The starting design was a 112-residue nanobody directed at a bacterial HTH OST-type domain-containing protein. It sat with its CDR loops and a framework tryptophan against a partly helical face of the target and the loops bordering it.

Target sequence: MRKESIPVDLDIVNDIIKELFNKKDVIRTSDIIRQYCGGFYSNKGISAFRSFNAQFGKLLKRNEEFLGIHEVRAGVSEKDDLDHPTTTSEWEGSVS

Starting nanobody sequence: EVQLVESGGGLVQAGGSLRLSCVASGIDLEDHFLAWYRQPPGNERDWVATIFKEWIEYADSVKGRFTVSRDNAKNTLYLQMNSLEPEDTATYYCWDYRSRIWGQGTLVTVSS

Predicted structure:
């Protein structure tokens, strides 16, 4: 059994996703990270966040059916919580 | 109010070991991204390591020599530094990404 590479509980992620969809029709990976971790930080000069953010996105992609989402855009420009430019993915709900 | 207080710095011989502590108040360290940084004399702050829960990443220059750990009961972050080299001489800081708070720093001097 392969161990998750980041310490993320999918049941908590699922609850966050439901809460975000109460407010928006399209949600971002960065918004999920902000709510789960208390902040979203880019990889400017720190490889740790590149790895963490990438692993979080892969976790969402691997679990699209369980989470009831599908990716609608990649490479969406935004700023992290320290005002560094970065990109994120956007998701819509897949379950009706 | 968030405070981070580093301690454990001092003078140590090359090849030696030292453990730094960062005691937090006003936040629960378990739920935050935290980092160790260091500032060599006359240089910019360099990233050393980042921790979130059980997930830890290290800078290449310290990987295998430095270990980060956390004691949740004491709300304390540790940096175990082994096989110290003169290039490790710096003021070491802990940093909380969410509150954007630095500690005051603790000086580590590694003599040859």
């Amino acid at each position: 059994m392969r161990k998750e590479s980041i310490p993320v509980d999918l049941d908590i992620v699922n609850d966050i996703i439901k809460e975000l969809f109460n407010k928006k029709d399209v949600i971002r990976t960065s918004d999920i990270i902000r709510q789960y971790c208390g902040g979203f930080y880019s990889n400017k000069g720190i490889s740790a966040f590149r790895s963490f953010n990438a692993q979080f996105g892969k976790l969402l992609k691997r679990n699209e059916e369980f989470l009831g989402i599908h990716e609608v855009r990649a490479g969406v420009s935004e700023k992290d919580d320290l005002d560094h430019p970065t990109t994120t993915s956007e998701w819509e709900g897949s379950v009706s | 109010e968030v405070q981070l207080v580093e301690s454990g710095g001092g003078l140590v011989q090359a090849g030696g070991s030292l453990r730094l502590s960062c005691v937090a108040s006003g936040i629960d360290l378990e739920d935050h991204f935290l980092a160790w940084y260091r500032q060599p004399p006359g240089n910019e702050r360099d990233w050393v390591a980042t921790i979130f829960k059980e997930w830890i990443e290290y800078a290449d220059s310290v990987k295998g020599r430095f270990t980060v750990s956390r004691d949740n009961a004491k709300n304390t972050l540790y940096l175990q530094m082994n096989s110290l080299e003169p290039e490790d001489t710096a003021t070491y800081y802990c940093w909380d990404y969410r509150s954007r708070i630095w500690g005051q720093g603790t000086l580590v001097t590694v003599s040859s």

Residues were numbered sequentially along each chain rather than by an antibody scheme, and all mutations were in the nanobody. Both the structures and the verdicts on binding came from computation, not measurement.

In CDR1, Phe33 lay against target Cys37, Tyr41, Phe49 and Phe52. In CDR2, the nanobody's own Phe52 met target Pro7, Tyr36, Cys37 and Phe52, while Lys53 and Trp55 also reached Pro7. Nanobody Trp47, Thr50, Trp55 and Glu57 surrounded target Ala48. From CDR3, Tyr97 and Arg98 hydrogen-bonded through their backbones to target Tyr41, and Arg100 bonded to the backbone of target Asp81.

The first candidate, R98Q, likely tied with the starting design on binding. Arg98 had rested on target Gly38 and bonded to its backbone, as well as to Tyr41. The neutral glutamine replaced these contacts with a hydrogen bond to the backbone of target Cys37, suggesting that a positive charge was dispensable here. The starting design remained the current lead.

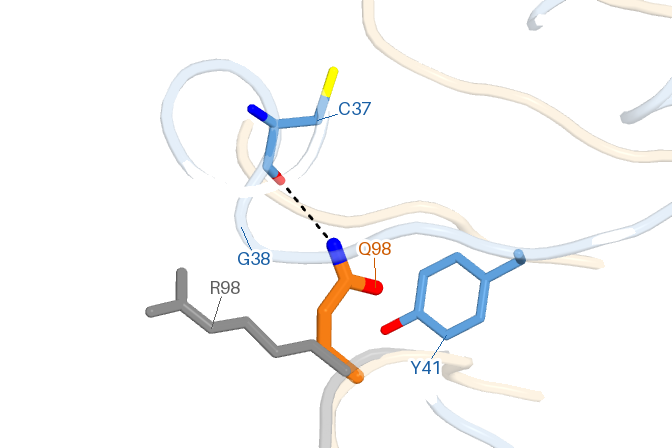
R98Q is shown near target Cys37, Gly38 and Tyr41, with the old side chain gray, the new one orange and the target's residues blue. Dashes in these pictures mark polar contacts in a single prediction; the text goes by what most predictions agree on, which may be fewer bonds.

Together, E57D and R100S reduced predicted affinity and were not kept. Glu57 had touched target Ala48, while Arg100 had engaged target Asp81 and Leu82. Both replacements were shorter and may have fallen short of those partners, but the candidate could not be placed reliably on the target.

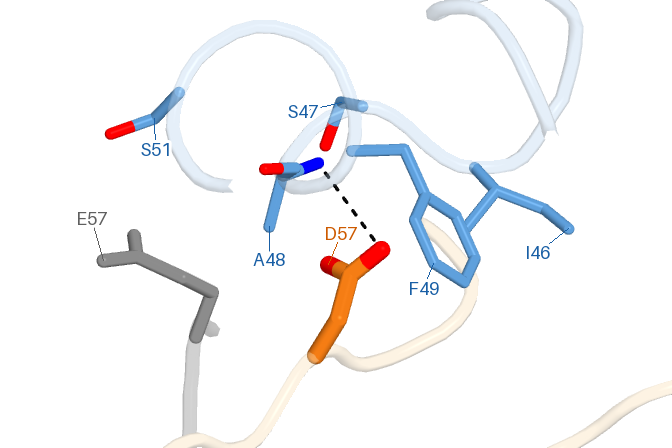
E57D is shown beside target Ile46, Ser47, Ala48 and Phe49.

The modeled complex suggested that T50L tightened binding. Thr50 had contacted only target Ala48, whereas leucine also reached Phe49. A longer, wholly nonpolar side chain probably suited this hydrophobic patch better than a small one bearing a hydroxyl. This candidate became the current lead.

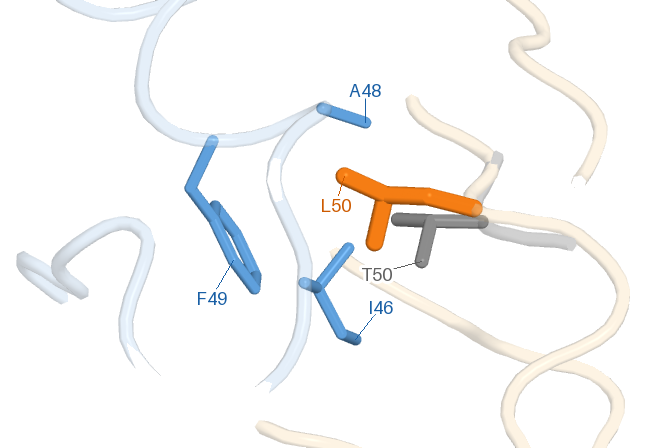
T50L is shown with target Ile46, Ala48 and Phe49.

W55F was predicted to weaken the interaction. Phenylalanine preserved tryptophan's contacts with target Ile6, Pro7 and Phe52 but lost Ala48, so the larger indole ring seemed necessary to span the site. Nanobody Glu54 also came away from target Pro7, and a new bond from Arg98 to the target's Cys37 backbone did not compensate. Trp55 was retained.

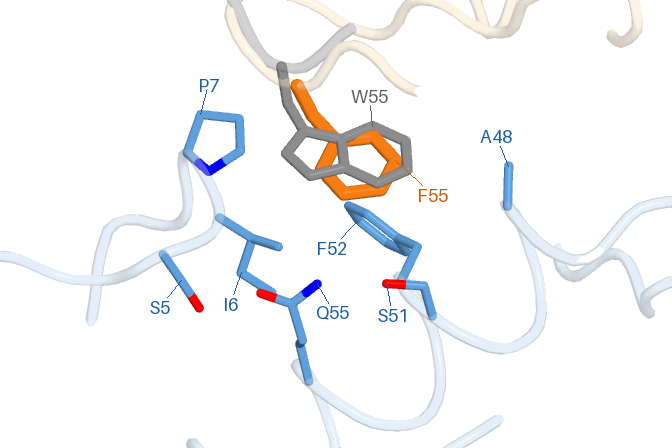
W55F is shown among target Ile6, Pro7, Ala48 and Phe52.

Binding was next computed for D31Y with H32R, which helped. Asp31 had only grazed target Tyr36 and Cys37, whereas Tyr31 settled against Tyr36. Arg32, like the histidine before it, hardly reached Cys37. Exchanging a carboxylate for a ring beside an aromatic target residue was a plausible benefit, although neither mutation was tested alone. Both entered the current lead.

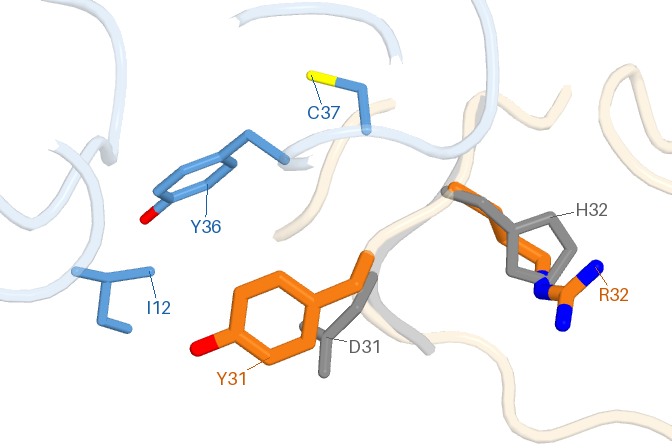
D31Y and H32R are shown near target Tyr36 and Cys37.

Following F52M, predicted binding was reduced. Methionine still met target Tyr36, Cys37 and Phe52, but no longer Pro7. Elsewhere, nanobody Leu50 lost a contact it had made with target Ile46, and Arg100 lost Leu82. A flat, rigid ring probably filled the space between proline and aromatic residues better than a flexible chain, and the phenylalanine stayed.

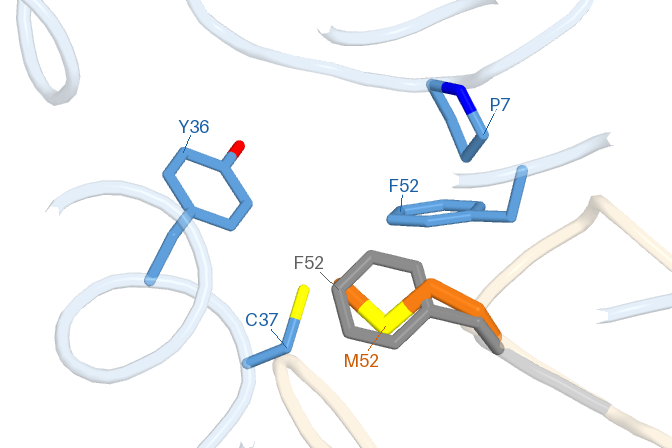
F52M is shown with target Pro7, Tyr36, Cys37 and Phe52.

Against the current lead, L34V with R98Q likely won on binding. Position 34 made no lasting target contact with either side chain, and Gln98 rested on target Gly38 as Arg98 had. Nanobody Lys53 gained a hydrogen bond to the backbone of target Pro7, while Tyr31 lost its packing on target Tyr36 and Glu54 left Pro7. R98Q alone had been neutral in the starting design, so an indirect effect of Val34 on the loops was possible but unproven. Both mutations were carried forward.

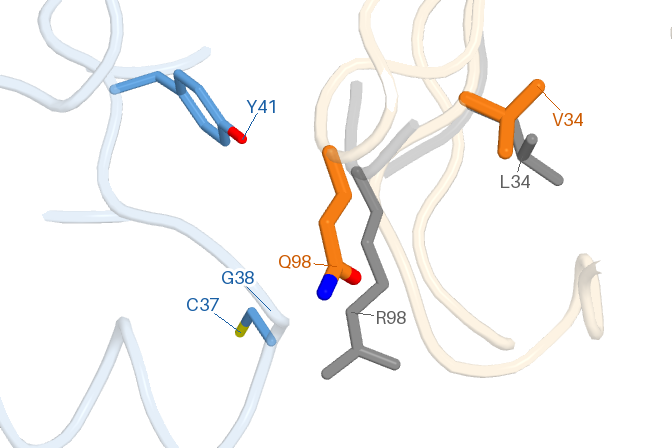
R98Q and L34V are shown with target Cys37, Gly38 and Tyr41.

The combination of Y31R and F52V sharply reduced predicted affinity and was discarded. Position 31 stayed marginal, with arginine just brushing target Cys37 and Gly38. Valine kept target Cys37 and Phe52 but reached neither Pro7 nor Tyr36. Nanobody Lys53 moved from Pro7 to Tyr36, losing its hydrogen bond, and Leu50 left target Ile46. The pattern echoed F52M, although Arg31 may have contributed.

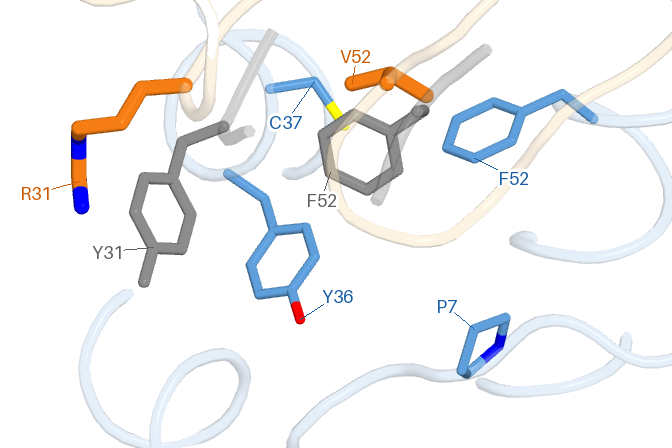
F52V and Y31R are shown near target Pro7, Tyr36, Cys37 and Phe52.

Modeling indicated that L50F with E57Q loosened binding greatly. Phe50 kept target Ala48 and Phe49 but lost Ile46, while Gln57 touched Ala48 as glutamate had. Nanobody Gln98 gained a backbone bond to target Tyr41, but Lys53 lost its bond to Pro7 and Tyr97 its contact with target Leu82. A bulky ring may have shifted the interface, though the lost charge at position 57 could also have mattered. Neither mutation was adopted.

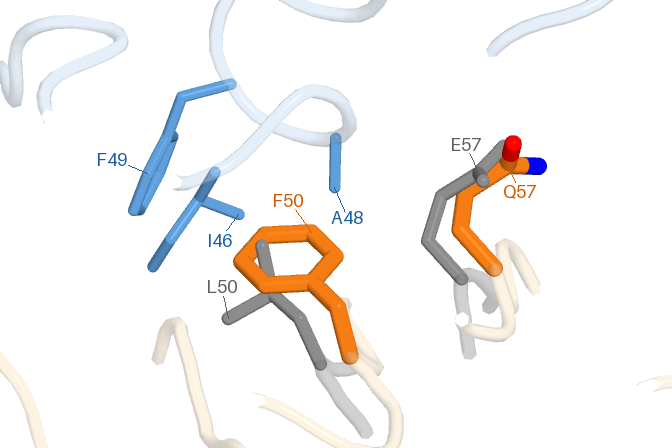
L50F and E57Q are shown beside target Ile46, Ala48 and Phe49.

Y97F weakened the modeled interaction, and Tyr97 was kept. Phenylalanine preserved the backbone bond to target Tyr41 and the packing on Tyr41, Phe49 and Leu82. It also picked up target Ile46, which nanobody Leu50 lost. The hydroxyl thus appeared useful, but the contacts did not clearly show why.

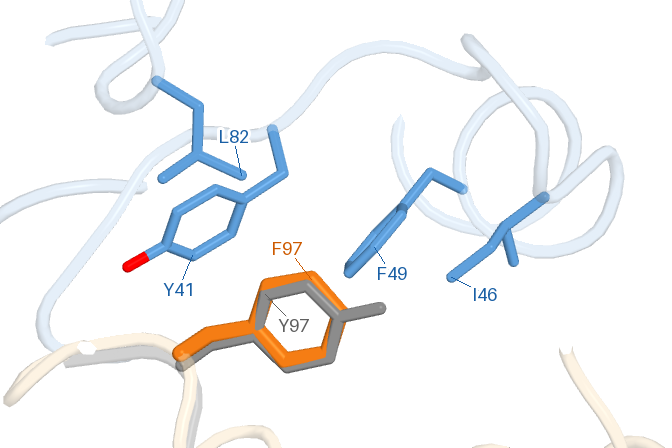
Y97F is shown among target Tyr41, Ile46, Phe49 and Leu82.

F33T and Y97V, evaluated together, hurt predicted binding badly and were rejected. Both original rings had packed on target Tyr41 and Phe49. Small branched side chains would be expected to leave that aromatic surface poorly covered, although no dependable binding arrangement emerged to confirm this.

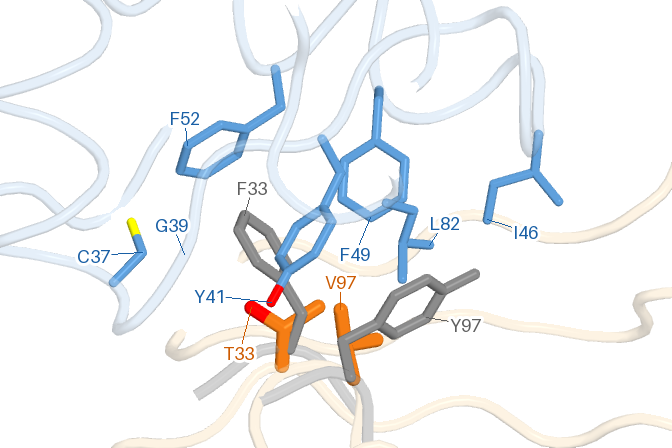
Y97V and F33T are shown with the candidate laid onto the earlier design's pose, near target Cys37, Tyr41, Phe49 and Phe52.

After I56T, computed binding was essentially unaltered. Neither isoleucine nor threonine touched the target consistently, which probably explained the tolerance for a polar group. Nanobody Leu50 lost its contact with target Ala48 at no evident cost. The current lead stood.

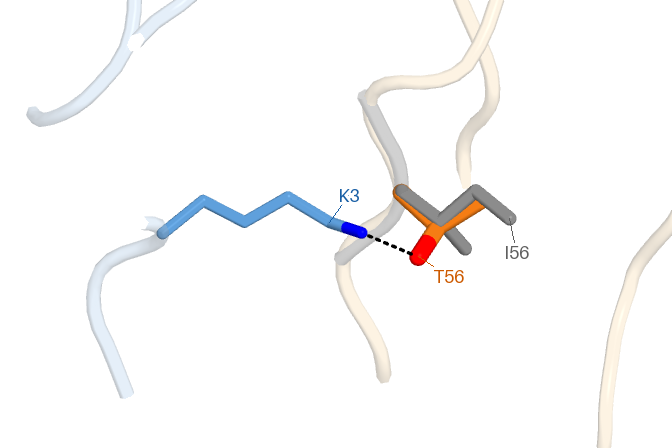
I56T is shown with target Lys3.

Y31P with L50H likely lost to the current lead by a wide margin. Tyr31 had been only skimming target Cys37, whereas Leu50 had packed on target Ile46, Ala48 and Phe49. The candidate's position on the target was uncertain. Proline may have distorted CDR1, and polar histidine may have suited the hydrophobic patch poorly.

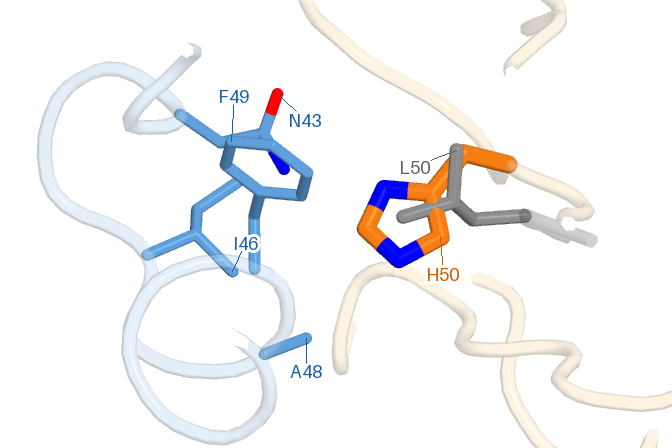
L50H is shown near target Asn43, Ile46, Ala48 and Phe49.

Pairing F52V with Y97R caused a large fall in expected affinity, and the pair was dropped. No trustworthy pose was obtained. The mutations removed one ring from beside target Pro7 and Tyr36 and another from Tyr41, Phe49 and Leu82, where a charged arginine was probably a poor substitute.

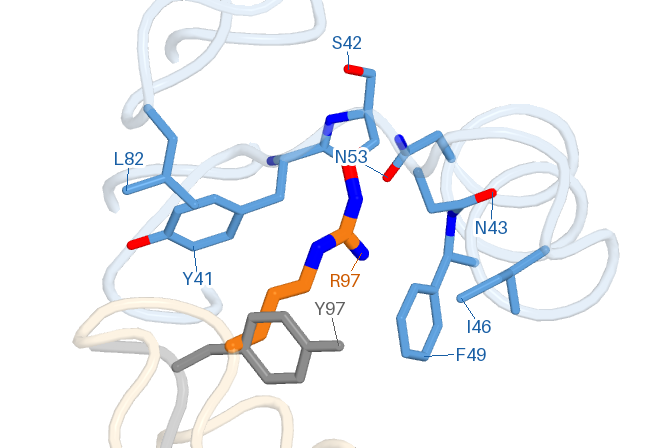
Y97R is shown near target Tyr41, Ile46, Phe49 and Leu82.

The calculations suggested that F33L with W55H made binding much looser, so neither was kept. Leucine offered less surface to the target aromatics around Phe33, and histidine was smaller and more polar than the tryptophan that had bridged target Ile6, Pro7, Ala48 and Phe52. Either could have been responsible, as the complex could not be modeled with confidence.

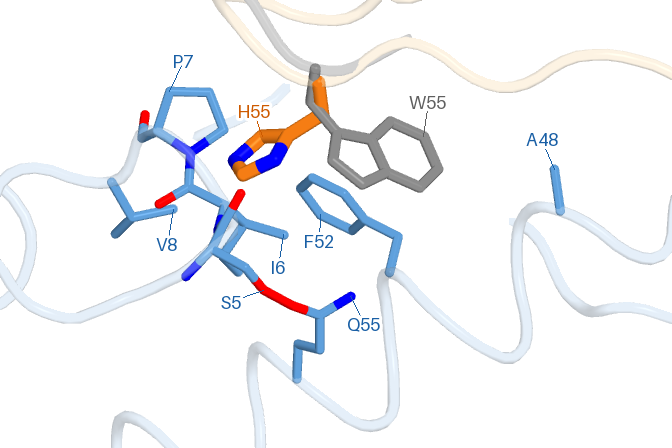
W55H is shown with the candidate laid onto the earlier design's pose, near target Ile6, Pro7, Ala48 and Phe52.

F33L with Q98Y was predicted to weaken the interaction severely and was set aside. Again the binding geometry was unresolved. Tyrosine may have crowded target Gly38, where Gln98 had rested, but the recurrence of F33L also cast suspicion on the loss of that ring.

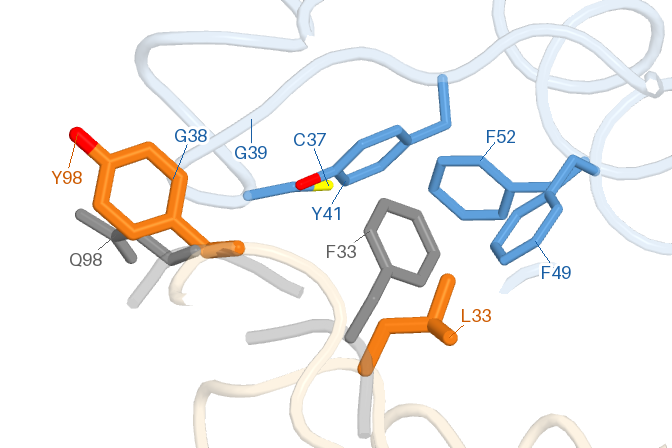
F33L and Q98Y are shown with target Cys37, Gly38, Tyr41, Phe49 and Phe52.

When R32Q and L50M were assessed together, predicted binding suffered heavily, and the current lead was unchanged. Arg32 had scarcely touched target Cys37, and methionine preserved the nonpolar character that Leu50 presented to target Ile46, Ala48 and Phe49. Without a reliable pose, contacts could not explain so large a loss.

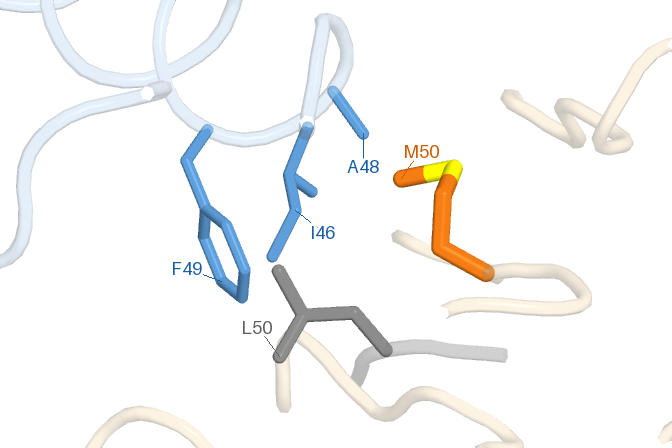
L50M is shown beside target Ile46, Ala48 and Phe49.

Following L50I and E57M, modeled binding was greatly reduced, and neither was adopted. Isoleucine touched only target Phe49, giving up Ile46 and Ala48, while Met57 still met Ala48. Branching closer to the backbone may have spoiled the fit at position 50, although the removal of glutamate was again a competing explanation.

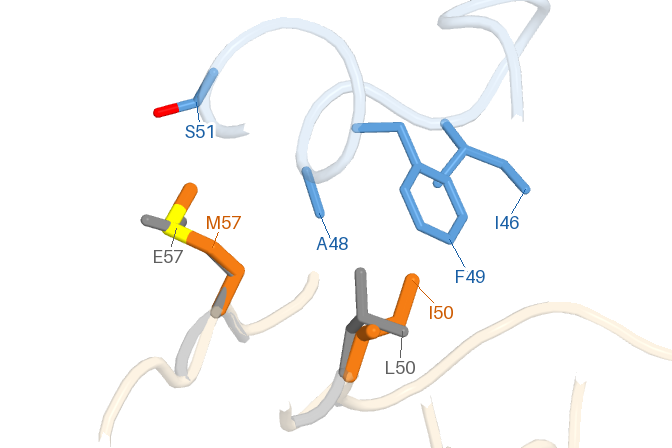
L50I and E57M are shown near target Ile46, Ala48 and Phe49.

The best design overall carried D31Y, H32R, L34V, T50L and R98Q. It had a confidently modeled interface and was predicted to bind far better than the starting nanobody.

Final nanobody sequence: EVQLVESGGGLVQAGGSLRLSCVASGIDLEYRFVAWYRQPPGNERDWVALIFKEWIEYADSVKGRFTVSRDNAKNTLYLQMNSLEPEDTATYYCWDYQSRIWGQGTLVTVSS

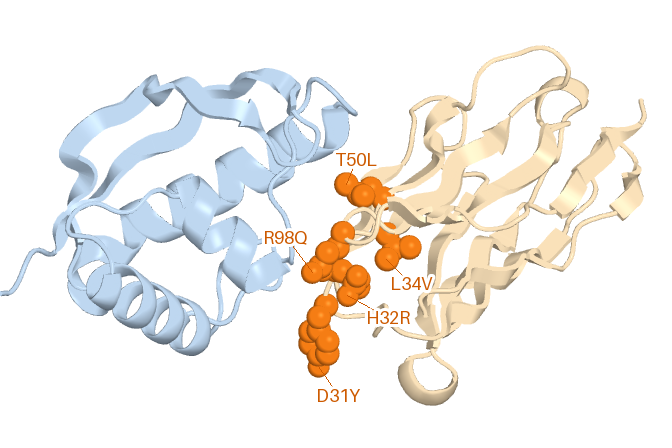
The whole final complex is shown with the target pale blue, the nanobody pale orange and the side chains that differ from the start as orange spheres.

The predictions favored a binder that covered this target's nonpolar face with closely fitted, mostly aromatic side chains. Nanobody Phe52 and Trp55 suited the region around target Pro7 and Phe52, while Tyr97 suited target Tyr41, Phe49 and Leu82; even conservative replacements at these positions fared worse. Phe33 also appeared important, though it was never mutated alone. Leucine was the preferred residue at position 50, facing target Ile46, Ala48 and Phe49 next to the untested Trp47.

Around this core, the favored design used Lys53 and Arg100 to hydrogen-bond to the target backbone, and it retained Glu57, whose replacements all occurred in losing pairs. Position 98 accepted arginine or glutamine, and position 56 isoleucine or threonine. Tyr31, Arg32 and Val34 were supported only in combination. The predictions argued chiefly against shrinking the aromatic residues, introducing polar or charged groups among them, or assuming that any hydrophobic side chain could stand in for Leu50.